The target is a START domain-containing protein of the coenzyme Q-binding COQ10 family, and the sequence shown may be just one domain of it.

Target sequence: MATIKKSALVLYSAADMYALVNDIEAYPQFLPWCRSAYTCNRTEDELRATIELAKGGVHKTFTTSNRMQKHKMIDLRLLEGPFKRLEGYWRFEPLRADASKVSLDMEFEFSNQLLRMAVEPVFKQIANSLVDAFCKRAVDLYGKR

The binder is a helical minibinder of 71 residues.

Starting sequence: QKQNRRNKRILRKLVRKVRKMIKAGTPEREIEIFVVDFAFANPSIWKYVQGYRFFNEKSLRKFERDVDKLQ

Structure prediction before any mutation:
Amino acid sequence: MATIKKSALVLYSAADMYALVNDIEAYPQFLPWCRSAYTCNRTEDELRATIELAKGGVHKTFTTSNRMQKHKMIDLRLLEGPFKRLEGYWRFEPLRADASKVSLDMEFEFSNQLLRMAVEPVFKQIANSLVDAFCKRAVDLYGKR
Amino acid sequence: QKQNRRNKRILRKLVRKVRKMIKAGTPEREIEIFVVDFAFANPSIWKYVQGYRFFNEKSLRKFERDVDKLQ
């Protein structure tokens, strides 16, 4: 069982940061490890996301069921992939009209010891970098403040 | 180069103020709001503040090291 807890202050609204993280099909544009990203069954409060990860000799695909509360949170649960368990929880907490706190809590466990030894270091690096990556993406898309 | 030196001075002021708040036991949310307000009052340093956390000495030292690397 591995856990990730990351958060950062950003000078963008919770709504802006939520929209950025929830735009999953844009991930290959700015996440070097993300080769492809697809969604289906999208509504305002749920979707399925399939992510193709390619980094450091690791090439894996996984699918999550995501549930959302608009501008507040995104909850991810594993549907398919090399994990025994994958759960993620994004939170977007307003601090001011144009500033927020973005948090990611993630727990994961690989299906077997071989997968863990081969994949976990790379995936852990990726998961630990996500909040920072979205903060950088916000500057690129929304402009400097 | 002059702008970066001014930005460093402003960022070091922020570090000193946040360190005092941490030592005084200021709640994390209050520190976060202070940092955001400080950044709004000092627009030239916004890009250096975004993406960091300011809740304990460890997180503050991470930020401080990155500030010291600015040219």

The site lies mainly along two target strands and their adjoining loops. One stretch, Lys5 to Tyr12, offers backbone hydrogen bonds and the hydrophobic Leu9 and Leu11. The other, Glu93 to Lys101, mixes Leu95 and Ala99 with the charged Arg96, Asp98 and Lys101. The target's terminal Arg145 lies alongside. All structures and outcomes here are computed predictions, unverified by measurement.

Each mutant is made from the template, the best design so far, and compared with it.

## Val36Tyr

Q: Val36, on the binder's second helix, rests against target Leu11 and Ala99. True or false: Val36Tyr is predicted to favor binding.

A: False; it is predicted to disfavor binding strongly. No reliable bound arrangement emerges, which suggests that this hydrophobic spot lacks room for a tyrosine ring.

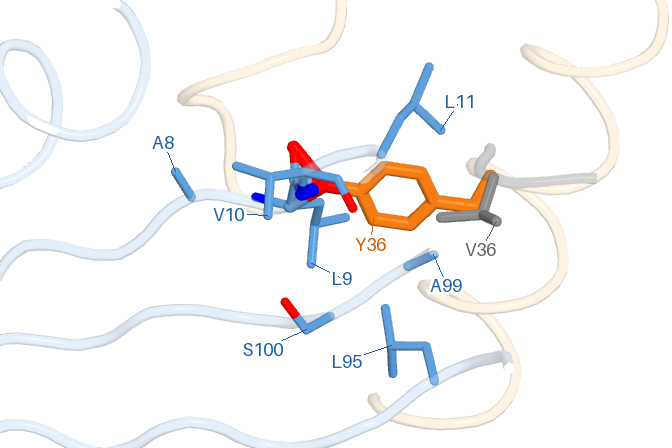
Val36Tyr near target Leu9, Leu11, Leu95 and Ala99, with the old side chain gray, the new one orange and target residues blue. Here and below, any dashes link polar atoms that lie close in one sampled model; the text follows the consensus of the predictions, so the two can differ.

## Trp46Asn

Q: Trp46, on the binder's third helix, touches target Leu11 and Arg145. Would Trp46Asn be expected to bind less well than the template?

A: No; better binding is expected. Asparagine keeps both partners, and binder Val36 gains contact with target Arg96. A compact polar group may suit the charged end of the target chain better than a large ring. Trp46Asn joins the template.

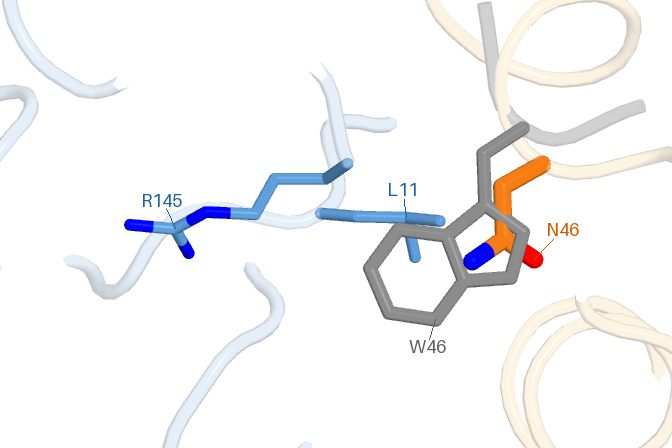
Trp46Asn beside target Leu11 and Arg145.

## Arg9Lys + Phe40Arg + Asn46Gln

Q: The binder's first-helix Arg9 has no lasting target contact, its second-helix Phe40 touches target Leu11, Arg96 and Asp98, and its Asn46 meets target Leu11 and Arg145. Any predicted binding benefit from Arg9Lys + Phe40Arg + Asn46Gln?

A: None. The set is a predicted liability. Binder Arg40 forms a salt bridge with target Asp98, but leaves Leu11 and sits near the similarly charged Arg96. Binder Gln46 loses target Arg145. Either could hurt, and their effects cannot be separated.

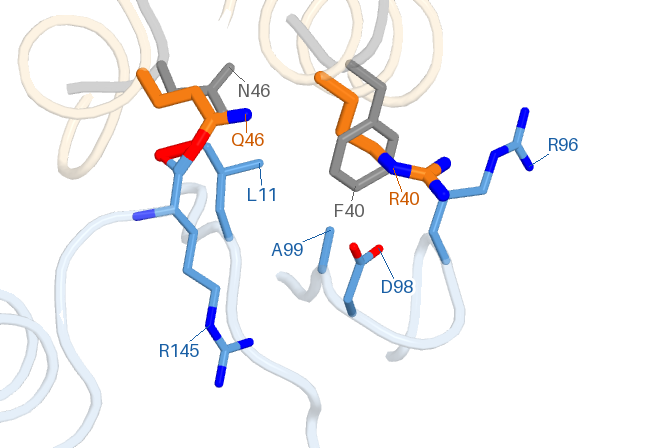
Phe40Arg + Asn46Gln among target Leu11, Arg96, Asp98 and Arg145.

## Gln50Phe

Q: Gln50, in a binder loop, lies against target Val10 and Leu11 and hydrogen-bonds to the latter's backbone. True or false: Gln50Phe is predicted to favor binding.

A: False; weaker binding is predicted. The ring touches both residues but cannot make the hydrogen bond, and binder Val36 and Phe40 lose target Arg96. An amide seems better suited to this stretch of backbone.

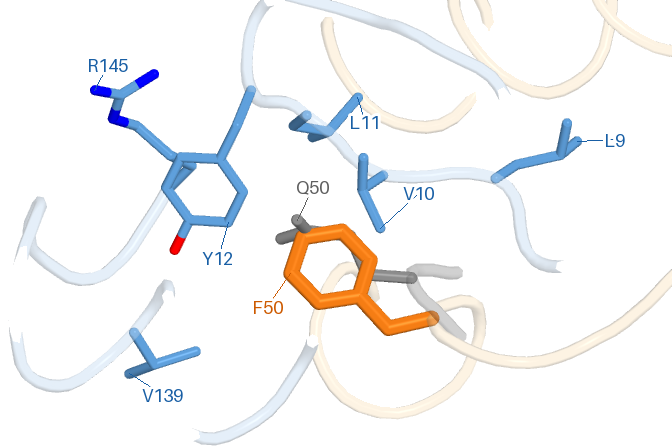
Gln50Phe beside target Val10, Leu11 and Tyr12.

## Gln50Glu

Q: Glutamate has nearly the shape of binder Gln50, which contacts target Val10 and Leu11. Would Gln50Glu be expected to bind less well than the template?

A: Yes, weaker binding is predicted. Both contacts and the modelled hydrogen bond survive, so that bond alone is not enough. Burying some of a negative charge may be costly, and both mutants at this position point to a preference for the neutral amide.

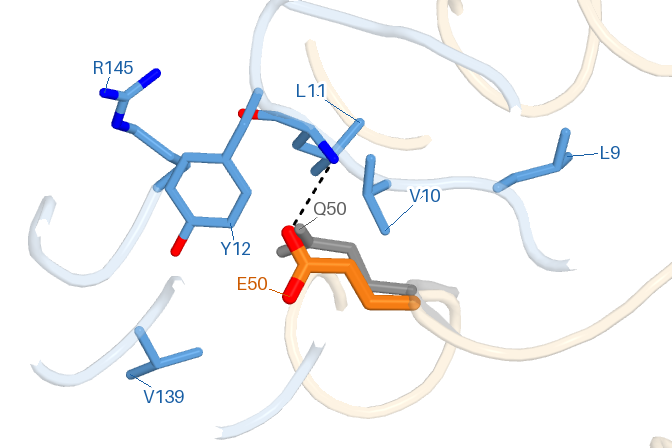
Gln50Glu beside target Val10, Leu11 and Tyr12.

## Val15Ile + Phe40Arg + Asn46Gln

Q: Binder Val15, on the first helix, makes no consistent target contact, while binder Phe40 and Asn46 together cover target Leu11, Arg96, Asp98 and Arg145. Any predicted binding benefit from Val15Ile + Phe40Arg + Asn46Gln?

A: None; predicted binding weakens. Binder Arg40 again pairs with target Asp98 close to Arg96 and gives up Leu11, while binder Gln46 loses target Arg145. The repetition casts suspicion on the shared pair of changes without isolating either.

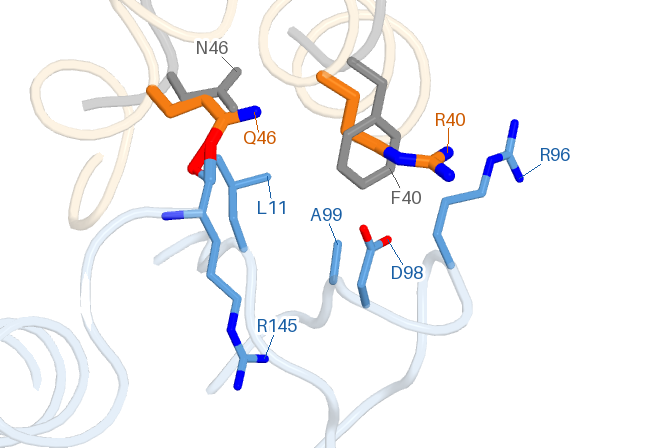
Phe40Arg + Asn46Gln with target Leu11, Arg96, Asp98 and Arg145.

## Phe55Glu

Q: Phe55, in a binder loop, has no regular partner on the target. True or false: Phe55Glu is predicted to favor binding.

A: True. Glutamate finds no regular partner either, so contacts do not explain the predicted gain. A negative charge may simply suit a site rich in lysine and arginine. Phe55Glu is carried forward.

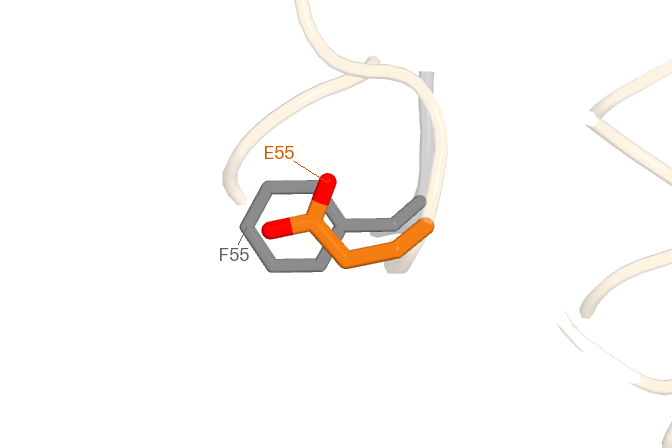
Phe55Glu, with no target residue near enough to draw.

## Asp37Thr

Q: Asp37, on the binder's second helix, forms a salt bridge with target Arg96. Would Asp37Thr be expected to bind less well than the template?

A: Yes, weaker binding is expected. Threonine hydrogen-bonds to the same arginine, but a neutral hydroxyl probably cannot replace the attraction between opposite charges.

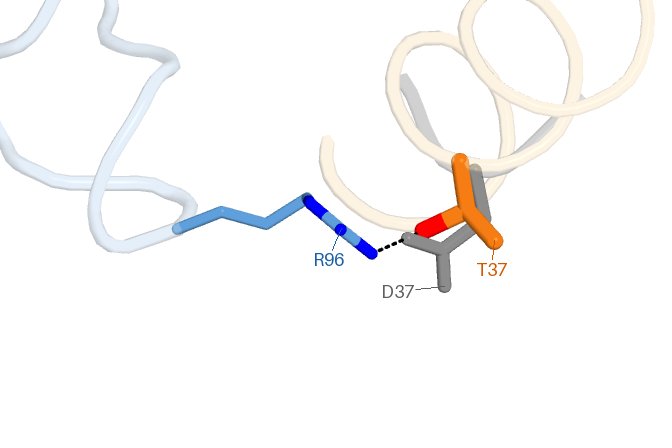
Asp37Thr beside target Arg96.

## Glu32Ile + Phe40Trp + Gly51Val

Q: Binder Glu32, on the second helix, touches target Leu9 and Leu95 and forms a salt bridge with Lys101. Binder Phe40 covers target Leu11, Arg96, Asp98 and Ala99, and the binder's loop residue Gly51 pairs backbones with target Leu9. Any predicted binding benefit from Glu32Ile + Phe40Trp + Gly51Val?

A: None. It is a severe predicted liability, and the binder cannot be placed with confidence. Lost charge pairing, extra bulk and a distorted loop are all possible causes.

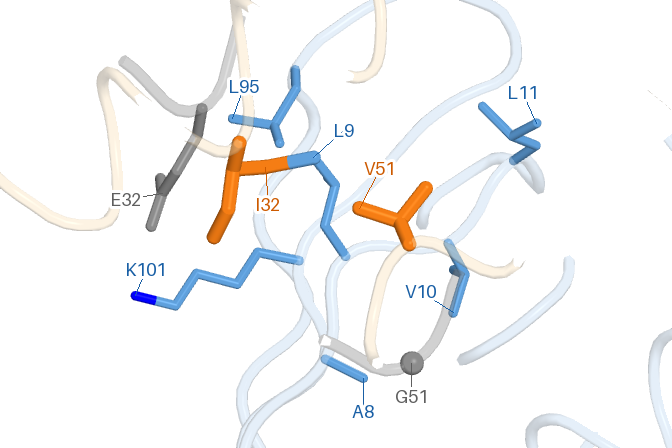
Glu32Ile + Gly51Val near target Leu9, Leu95 and Lys101.

## Asp37Leu

Q: Consider again the salt bridge from binder Asp37 to target Arg96. True or false: Asp37Leu is predicted to favor binding.

A: False; much weaker binding is predicted. Leucine only grazes the arginine, and binder Ile33 and Val36 lose target Leu95 and Arg96, respectively. The series suggests that the arginine prefers an opposite charge, then a hydrogen bond, and hydrocarbon least.

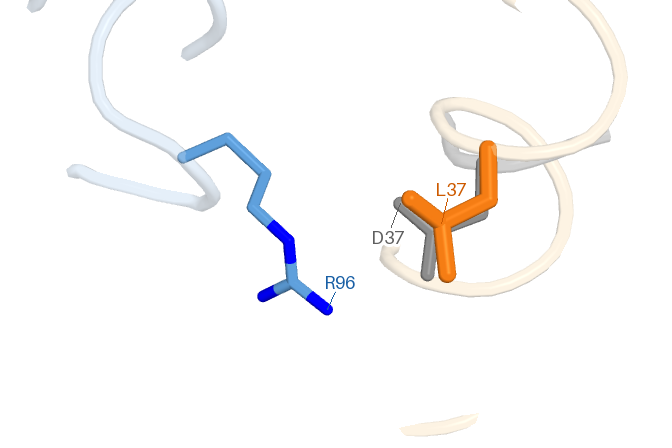
Asp37Leu beside target Arg96.

## Asn46Phe

Q: In the current template, binder Asn46 touches target Leu11 and Arg145 and also hydrogen-bonds to the Arg145 backbone. Would Asn46Phe be expected to bind less well?

A: Yes, binding is expected to weaken. Phenylalanine keeps both neighbors but loses the hydrogen bond. As with the original tryptophan, a ring appears to fit less well than a short amide.

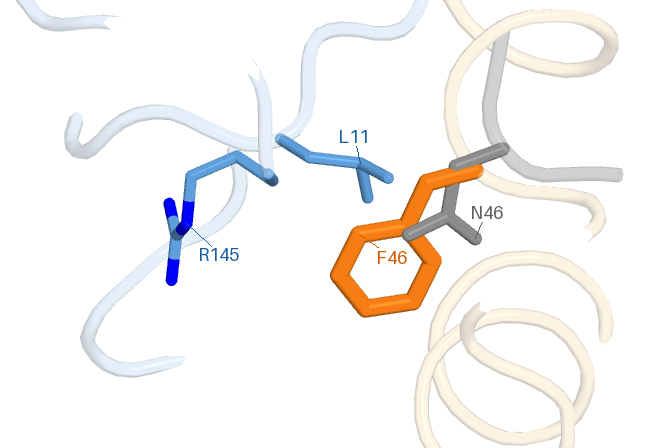
Asn46Phe beside target Leu11 and Arg145.

## Gly51Val

Q: Binder Gly51 shares a backbone hydrogen bond with target Leu9. Any predicted binding benefit from Gly51Val alone?

A: None; it is a predicted liability. That bond disappears, as do those from binder Gln50 and Tyr52 to the target backbone. Glycine probably allows a close approach or a loop shape that branched valine resists. The earlier triple mutant containing this change fares worse still, suggesting that at least one of its other changes adds harm.

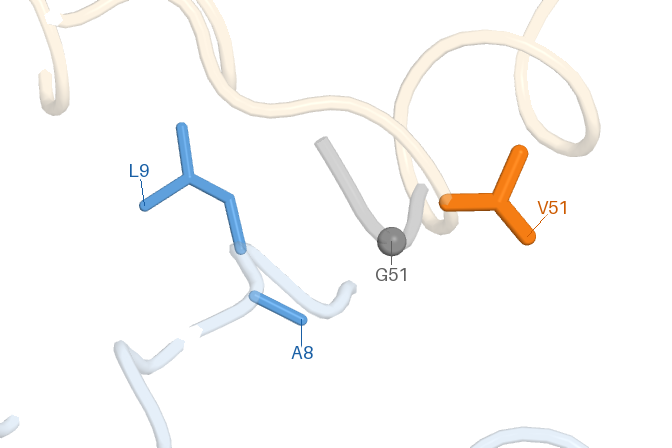
Gly51Val beside target Ala8 and Leu9.

## Val49Leu

Q: Val49, on the binder's third helix, only brushes target Leu9. True or false: Val49Leu is predicted to favor binding.

A: False; predicted binding falls sharply. Leucine makes the same marginal contact, and binder Ala39 gains target Leu11, so contacts do not explain the loss. Perhaps the longer side chain disturbs the binder's own packing.

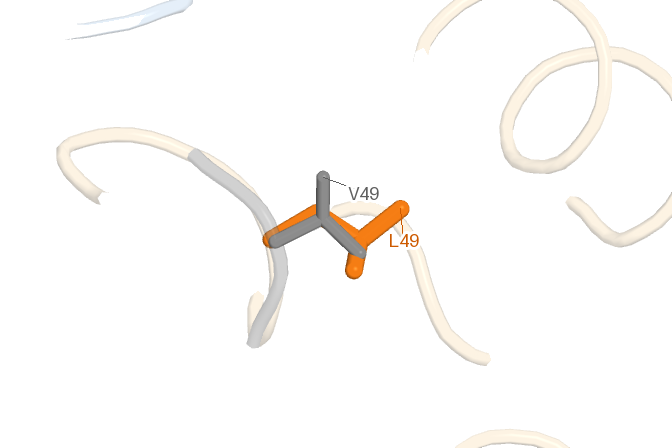
Val49Leu, with no target residue near enough to draw.

## Gln1Ser + Ile22Met + Ser59Asp

Q: The binder's terminal Gln1, first-helix Ile22 and fourth-helix Ser59 all lack lasting target contacts. Would Gln1Ser + Ile22Met + Ser59Asp be expected to bind less well than the template?

A: No; better binding is expected. None of the new residues engages the target steadily, but binder Arg53 now hydrogen-bonds to the backbone of target Lys5. Binder Glu55 gains a hydrogen bond to target Ser7 and a salt bridge with Lys101. The effect seems indirect, and no single change can take the credit. All three join the template.

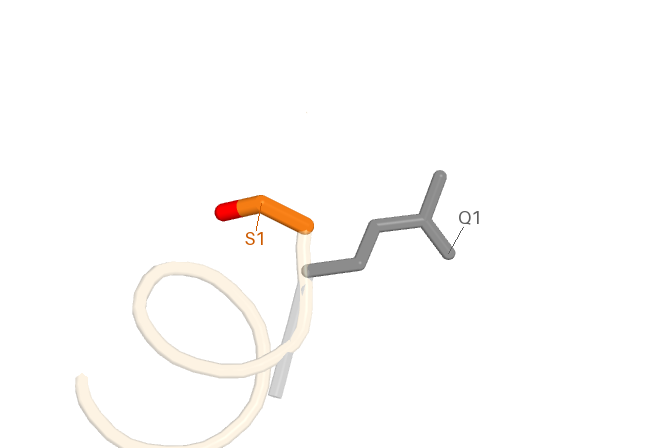
Gln1Ser, with no target residue near enough to draw.

## Ala39Phe + Phe40Tyr + Asn46Glu

Q: The binder's second-helix Ala39, its Phe40 and its Asn46 all touch target Leu11. Phe40 also meets target Asp98 and Ala99, and Asn46 bonds to target Arg145. Any predicted binding benefit from Ala39Phe + Phe40Tyr + Asn46Glu?

A: None. It is a large predicted liability. Binder Phe39 scarcely reaches target Leu11, binder Tyr40 trades its partners for target Arg96, and binder Val36 loses target Leu9. Binder Glu46 keeps its contacts and adds target Lys144. Extra bulk may displace the second helix, although no change is tested alone.

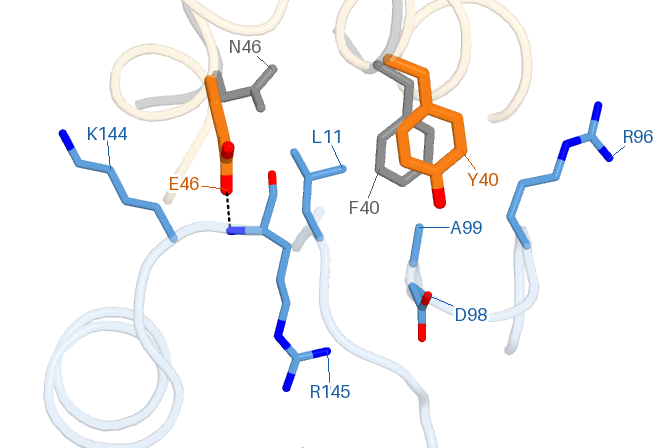
Phe40Tyr + Asn46Glu among target Leu11, Arg96, Lys144 and Arg145.

## Arg53Leu

Q: Arg53, in a binder loop, lies against target Ser7 and hydrogen-bonds to the backbone of target Lys5. True or false: Arg53Leu is predicted to favor binding.

A: False; it is predicted to disfavor binding. Leucine still touches the serine but loses the hydrogen bond, and binder Val36 and Gln50 shed some packing. A long polar side chain probably helps hold the loop along the strand.

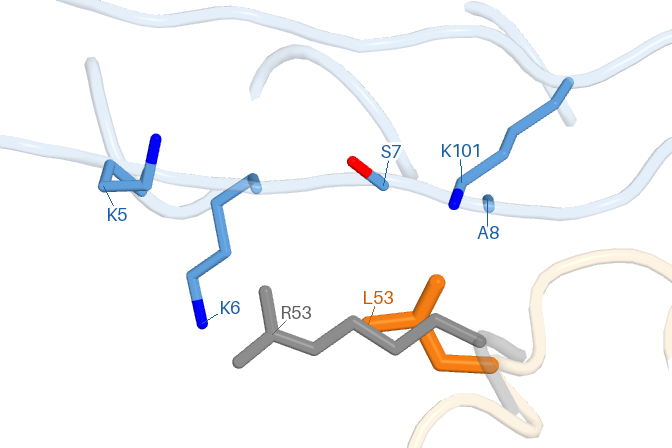
Arg53Leu near target Lys5, Ser7 and Lys101.

## What the target wants

The best design carries Gln1Ser + Ile22Met + Trp46Asn + Phe55Glu + Ser59Asp. It is predicted to bind far better than the start, with a confidently modelled interface.

Final sequence: SKQNRRNKRILRKLVRKVRKMMKAGTPEREIEIFVVDFAFANPSINKYVQGYRFENEKDLRKFERDVDKLQ

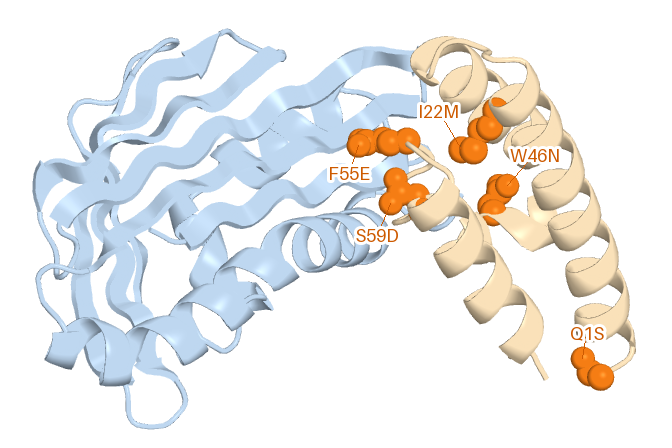
The final complex, with the target pale blue, the binder pale orange and side chains that differ from the start as orange spheres.

The predictions favor a binder whose second helix covers target Leu9, Leu11, Leu95 and Ala99 with hydrophobic side chains: Ile33, Val35, compact Val36 and Ala39, and aromatic Phe40. Acids border this patch, with binder Asp37 meeting target Arg96, and binder Glu28, Glu32 and Glu55 meeting target Lys101.

They also favor hydrogen bonds to the target backbone. The binder supplies these through a short amide at 46, a neutral amide at 50, the backbones of Gly51 and Tyr52, and arginine at 53.

They disfavor rings at binder positions 36, 46 and 50, an acid at 50, loss of the acid at 37, valine at 51, and leucine at 49 or 53. Replacing binder Phe40 also looks unwise, although that evidence comes only from combined changes.